# Reading a nanobody interface on a DUF4430 domain

The target is a DUF4430 domain-containing protein from Entelegynae, possibly just one domain of it: MRVQYSLNIGDEKDIVHTIFLRVPGNITVFEVMQLAQDADAKYKFQGKKMREQLLIYDIAGITNDFEDGKFWLLYVGKDAESMRYTNESPDKIALQDGTHIVMWYKKAHI

The starting binder is a 122-residue nanobody: QVQLQESGGGLVQAGGSLRLSCAKSGRDSSIAVMGWFRQAPGKEREFVAAILLGQDFTNYADSVKGRFTILRDKGMNTAYLQMNSLEPEDTAVYYCAAAEEVRLRRSEADFWGQGTQVTVSS

In silico complex, binder last:
Amino acid sequence: MRVQYSLNIGDEKDIVHTIFLRVPGNITVFEVMQLAQDADAKYKFQGKKMREQLLIYDIAGITNDFEDGKFWLLYVGKDAESMRYTNESPDKIALQDGTHIVMWYKKAHI
Amino acid sequence: QVQLQESGGGLVQAGGSLRLSCAKSGRDSSIAVMGWFRQAPGKEREFVAAILLGQDFTNYADSVKGRFTILRDKGMNTAYLQMNSLEPEDTAVYYCAAAEEVRLRRSEADFWGQGTQVTVSS
Repeated sequence: MRVQYSLNIGDEKDIVHTIFLRVPGNITVFEVMQLAQDADAKYKFQGKKMREQLLIYDIAGITNDFEDGKFWLLYVGKDAESMRYTNESPDKIALQDGTHIVMWYKKAHI
Repeated sequence: QVQLQESGGGLVQAGGSLRLSCAKSGRDSSIAVMGWFRQAPGKEREFVAAILLGQDFTNYADSVKGRFTILRDKGMNTAYLQMNSLEPEDTAVYYCAAAEEVRLRRSEADFWGQGTQVTVSS
């Protein structure tokens, strides 16, 4: 199964990193994130269980900023034009061949 | 399509408390933000509070900070507005709002409830 995993950093995608992975079937977004960090330390991440969900709070040394409202936000889609935000826990999201995964560090405007 | 249903409005004396609830129908995880707006007679609808559901990041209008608290249930299907130390100026119709993007301004809400009346008597 082929997946694409990208890190987008900044509201304007100031920095973008992309890794292409061939992974086993029947794995989740979280497992892809683990495989990516094992393959390239740039994708090293930290997560914690929070209210029955797995929260990813740091990727590549960039940490969620509650004061400024900046967070690692998960987007999933079949291509760049179908990317949608999800608040589902990464360990609950099953993947299909060719799935695009984006972790995007940006400001929430609420 | 997502539908929002408010409850918990009513009449309360100044200094009292109320808790509003907003339940969204369905299990659509694409809703990023839920929040509350209010509209007093003769005034424009104004922002009250919002919560980024997945992160529990909150924001409040200055006029309600320290008195109102926005909360959500574990399933992220219900938002609550705990209103304490109510004042006559809080009298309004309160509307639940939801958005599929990580932003919630009046023009950016994708879904609105029908409203619930809150009346604060002196």

The site includes a hydrophobic patch (the target's F66, F71 and I110), a polar loop (T86, N87 and E88) and the chain's tail (A108 to I110). At the start, the binder's CDR1 meets the polar loop, CDR2 covers the patch, and CDR3 runs along the tail.

Every structure and binding change here is a computed prediction, with nothing observed in an experiment. Each mutant is compared with the parent, the best design up to that point. Numbering runs sequentially along each chain and follows no antibody scheme.

## The polar loop and the hydrophobic patch

How does S29->L + A50->P change predicted binding? It erodes it severely, so the parent stays. In the parent, S29 of CDR1 grazes the target's T86, N87 and E88, while A50 of CDR2 sits against I110. The mutant cannot be placed reliably on the target. Proline may distort the base of CDR2, or leucine may suit the polar loop poorly, but the pair cannot be separated.

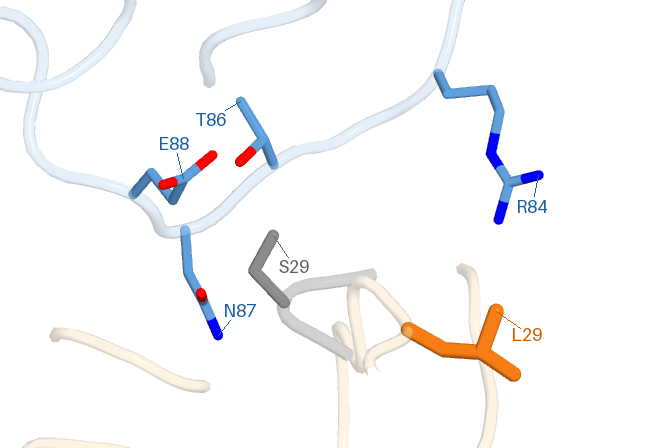
S29->L beside the target's R84, T86, N87 and E88, with the mutant laid onto the parent's pose; in close-ups the old side chain is gray, the new one orange and the target blue. Each close-up shows one of several predicted models, with close polar atoms joined by dashes; the description keeps to bonds found in a majority of the models.

Does L52->E + F57->V give better predicted affinity than the parent has? No, far poorer. Both CDR2 residues normally rest on the target's F71, and F57 also reaches F66, G69 and I110. No dependable pose emerges for the mutant. A charge and a smaller side chain plausibly make a poor cover for this greasy surface.

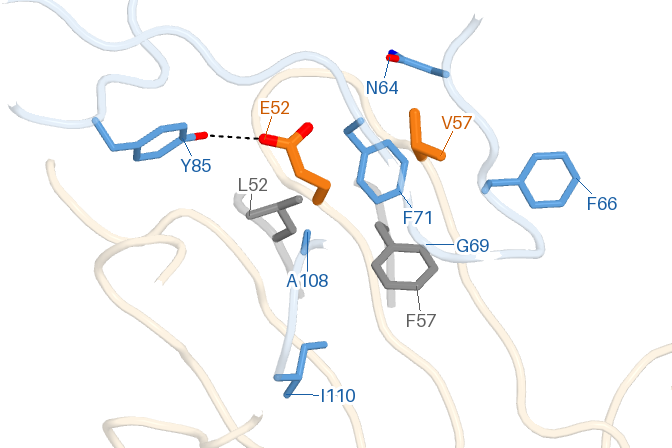
L52->E + F57->V near the target's F66, F71 and I110.

## The tail and its neighbours

After R103->V, is the binder expected to attach better? Yes, and this mutant becomes the parent. Position 103 of CDR3 lies against the target's H109 as either arginine or valine, so the contacts do not explain the gain. One possibility is that valine, which favours extended backbone, steadies the stretch where the binder's V102 and L104 hydrogen-bond to H109.

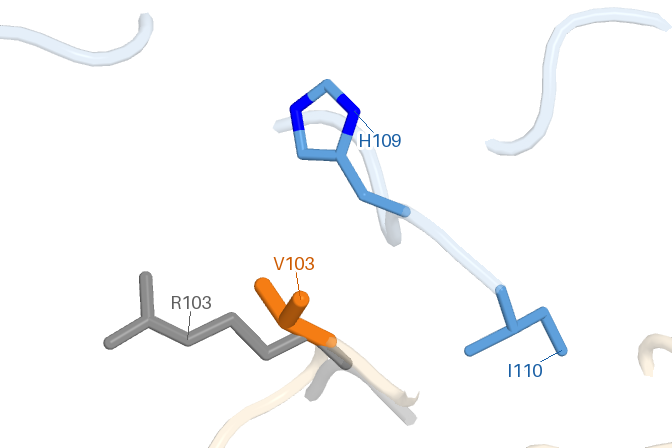
R103->V beside the target's H109 and I110.

Does F57->I hurt or help? It hurts predicted binding, and phenylalanine stays. Isoleucine still touches the target's F66, F71 and I110 but no longer reaches G69. The binder's A50 also loses I110, L52 loses F71, and S29 loses a hydrogen bond to T86. New backbone hydrogen bonds from the binder's L53 and G54, to the target's Y85 and Q53, do not compensate. The flat ring seems to seat CDR2 in a way a branched side chain cannot.

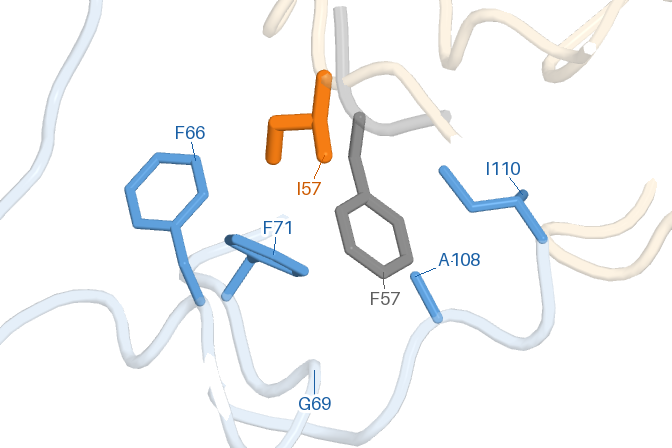
F57->I among the target's F66, G69, F71, A108 and I110.

Does R105->Q compromise binding? No, predicted binding is about the same, and the parent is kept. R105 of CDR3 leans on the target's H109 and hydrogen-bonds to its backbone, whereas glutamine makes no lasting contact. The arginine's interactions apparently add little, perhaps because holding a long, flexible side chain still has its own cost.

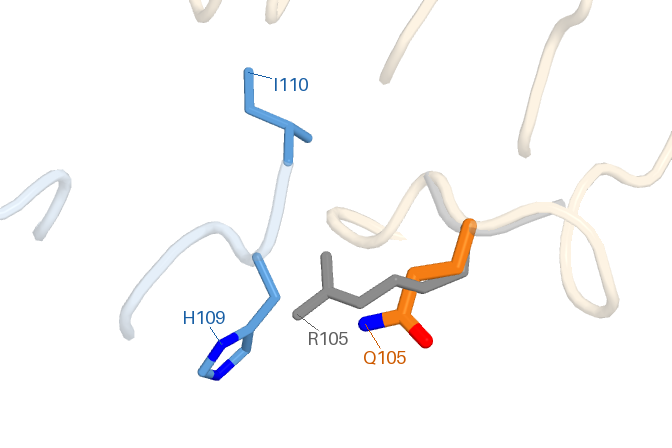
R105->Q near the target's H109 and I110.

What effect does I31->G + A50->I have? An unfavourable one: predicted binding suffers, and neither substitution is kept. I31 of CDR1 has a backbone hydrogen bond to the target's N87, while glycine holds no stable contact. Isoleucine at 50 touches H109 as well as I110, but the binder now sits in a different pose. A looser CDR1 or crowding against the tail could be responsible.

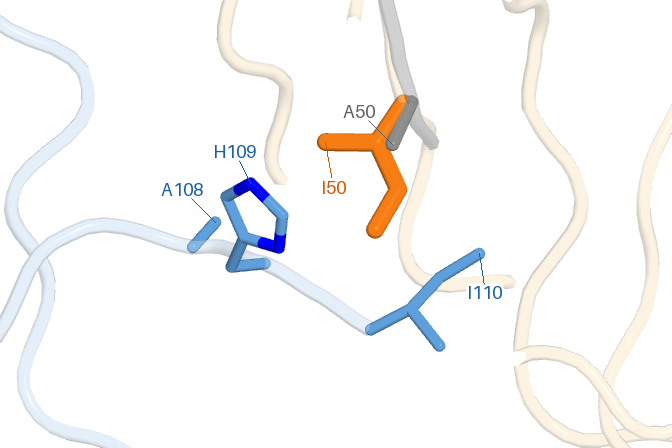
A50->I near the target's A108, H109 and I110, with the parent laid onto the mutant's pose.

How does L52->R + F57->M alter predicted binding? It weakens it drastically, leaving the parent in place. Where L52 and F57 covered the target's F71, the mutant has no trustworthy pose at all. Both charges have now been tried at 52, each time alongside loss of the ring at 57, so charge alone cannot be blamed.

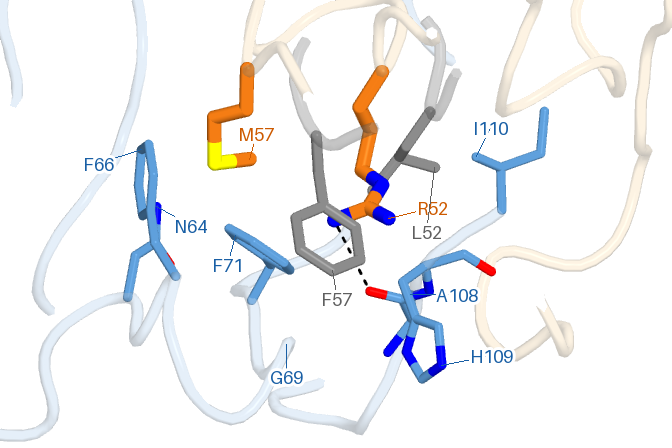
L52->R + F57->M near the target's F66, F71 and I110.

## CDR1 along N87

Does I31->E improve on the parent's predicted affinity? No, affinity is poorer, and isoleucine stays. The backbone hydrogen bond from 31 to the target's N87 survives, but the binder's S29 loses its bonds to T86 and N87, and R105 loses its bond to H109. New ones appear from the binder's S30 to the target's R84, and from Q55 to N64 and W72. Isoleucine may matter mainly for shaping CDR1.

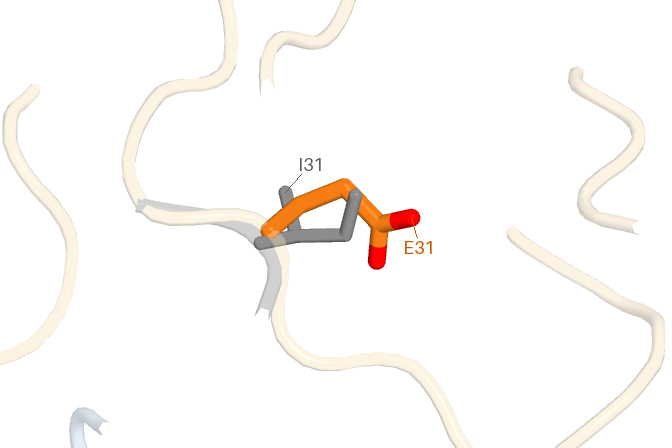
I31->E, with no target residue close enough to be drawn.

With I31->V + E101->Y, does the binder attach better in the model? No, far less well, and both are dropped. Valine preserves the backbone bond to the target's N87. E101 of CDR3 only brushes the target's Y75, and tyrosine finds no steady partner. The binder's R105 loses its bond to H109, while L53 and Q55 gain bonds to Y85 and W72. These modest shifts do not explain so large a loss.

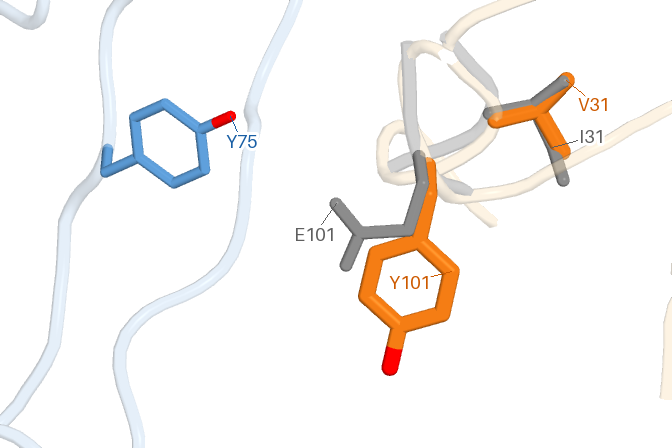
I31->V + E101->Y, with the target's Y75.

Does S29->H help or hurt? It helps predicted binding, and the mutant becomes the parent. Serine hydrogen-bonds to the target's T86 and pairs backbone to backbone with N87. Histidine gives up T86, keeps the pairing, adds another hydrogen bond to N87 and rests against E88. A larger side chain that is still polar seems well matched to this loop. Elsewhere, the binder's E101 gains a hydrogen bond to Y75, and R105 loses its bond to H109.

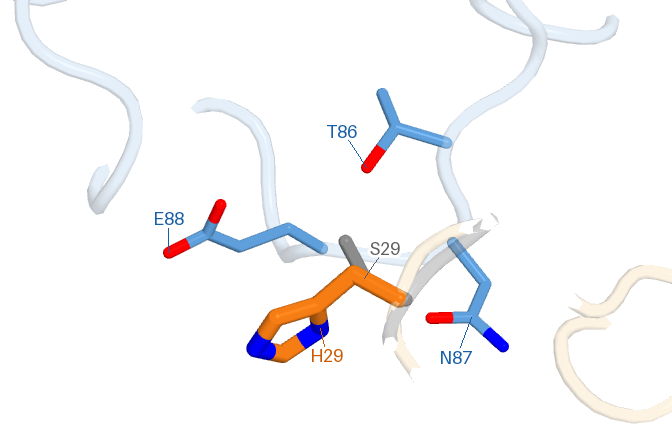
S29->H beside the target's T86, N87 and E88.

## Around H109 and I110

Is binding compromised by V33->L? Yes, it is predicted to weaken, so valine stays. Both side chains at this CDR1 position touch the target's I110, and the binder's Q55 even gains a hydrogen bond to N64. The contacts leave the loss unexplained, though leucine may be too long for the space.

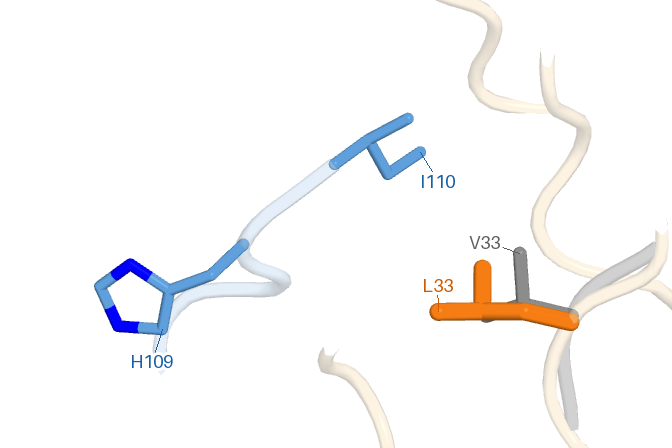
V33->L beside the target's H109 and I110.

What is the effect of reverting with V103->R? It is unfavourable: predicted binding falls, and valine is retained. Either residue lies against the target's H109, but with arginine the binder's E101 loses its hydrogen bond to Y75. The preference for valine thus holds with either serine or histidine at 29, and may reflect how it positions CDR3.

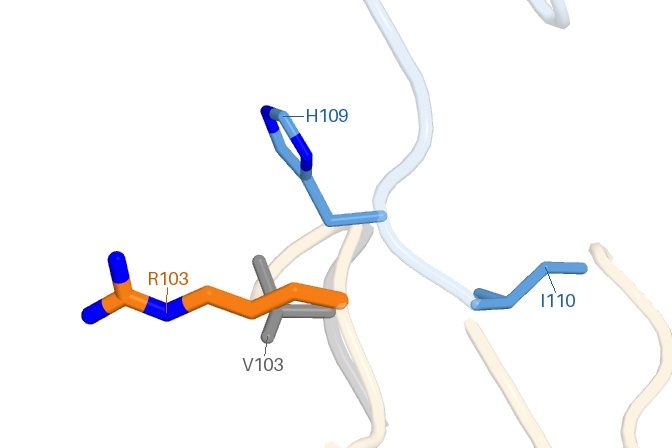
V103->R beside the target's H109 and I110.

How does F57->I change binding now that the parent carries H29? The model shows a severe loss, and the parent stands. Isoleucine keeps the target's F66, F71 and I110 but misses G69 and A108. The binder's A50 comes off I110, and both L52 and Q55 come off F71. Fresh contacts from the binder's L53 and Q55 to Y85, N87 and W72 do not make up for it. Again, the ring appears to hold its neighbours in place.

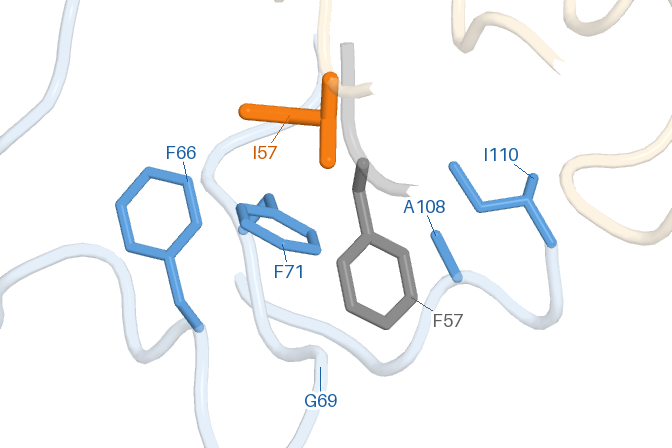
F57->I against the target's F66, G69, F71, A108 and I110.

Does H29->S + V102->G yield better predicted affinity? No, much poorer, and neither is adopted. Serine regains the target's T86 but gives up E88 and the extra bond to N87. V102 of CDR3 nestles against the target's L73 and A108 and pairs with the backbone of H109, whereas glycine merely skims the tail. The binder's A50 also loses I110, though L52 and Q55 pick up contacts. Serine was already the weaker choice at 29, and glycine probably adds to the damage by leaving a gap and loosening CDR3.

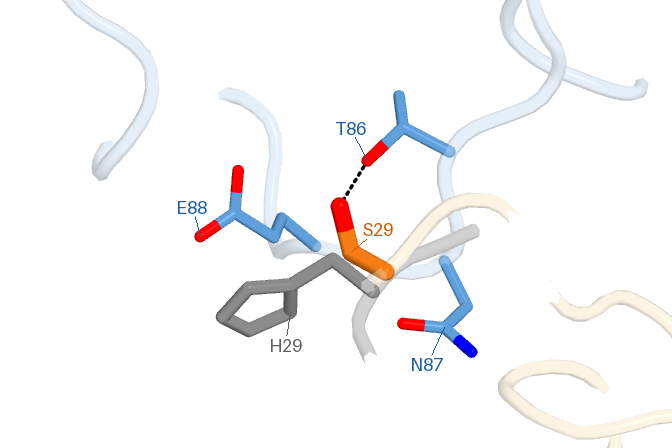
H29->S beside the target's T86, N87 and E88.

## The CDR2 turn

After D56->N, is the binder predicted to attach better? No, about as before, so the parent is unchanged. D56 forms a salt bridge with the target's R51, and asparagine has no persistent contact. The binder's R72 moves away from R51, easing a like-charge encounter, but K74 moves into a similar one. The salt bridge seems to be worth little overall.

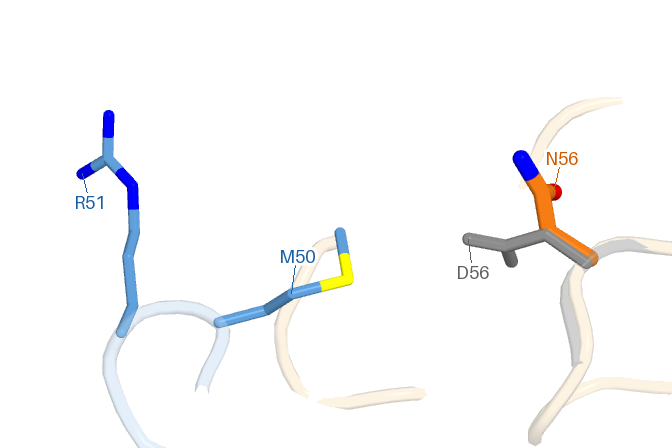
D56->N near the target's M50 and R51.

Does G54->L + Q55->W hurt or help? It helps predicted binding, and both are carried forward. In the parent, G54 scarcely reaches the target and Q55 touches F71. Leucine now lies against the target's Q53, L55 and N87. Tryptophan spreads over the target's L55, I56, Y57, N64, F66 and F71, and hydrogen-bonds to the backbone of W72. The binder's D56 loses its salt bridge, and its framework R72 and M76 lose contacts with R51 and Q53. Burying more hydrophobic surface probably outweighs those losses, although neither substitution is tested alone.

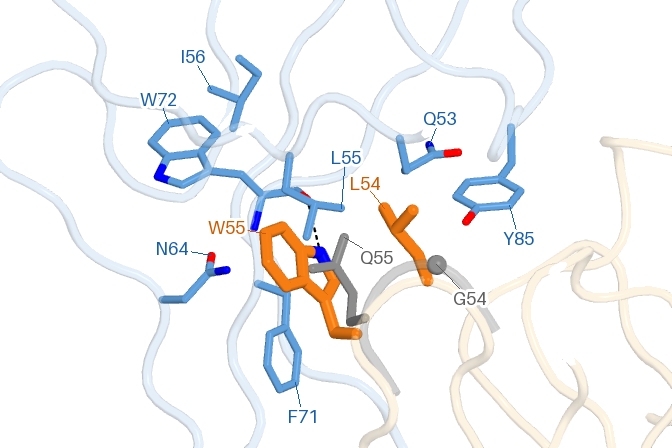
G54->L + Q55->W among the target's Q53, L55, I56, N64, F71, W72 and Y85.

## What this target wants

The best design carries S29->H + G54->L + Q55->W + R103->V. Its modelled interface is confident, and it is predicted to bind far better than the starting nanobody.

Its sequence is: QVQLQESGGGLVQAGGSLRLSCAKSGRDHSIAVMGWFRQAPGKEREFVAAILLLWDFTNYADSVKGRFTILRDKGMNTAYLQMNSLEPEDTAVYYCAAAEEVVLRRSEADFWGQGTQVTVSS

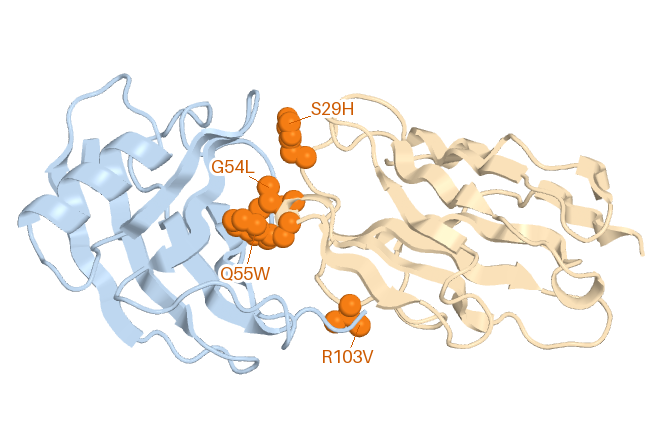
The final complex, with the target pale blue, the binder pale orange and the side chains that differ from the start as orange spheres.

The predictions favour a broad hydrophobic CDR2 over the target's L55, F66, F71 and I110. That means phenylalanine at binder position 57, leucine kept at 52, and leucine and tryptophan together at 54 and 55. Beside the target's I110, the compact V33 and A50 are best left alone.

Along the target's tail, the predictions favour valines at binder positions 102 and 103, with V102 and L104 paired to the backbone of H109. At the polar loop they favour histidine at 29, hydrogen-bonded to the target's N87, and isoleucine at 31. The binder's E101 ends up engaging the target's Y75 and K106, while the charges at 56 and 105 look dispensable.

The clearest things to avoid are isoleucine at 57, leucine at 33, glutamate at 31 and arginine at 103, each of which lowers predicted binding by itself. Charge at 52, proline or bulk at 50, tyrosine at 101 and glycine at 31 or 102 are also suspect, though each is seen only alongside another substitution.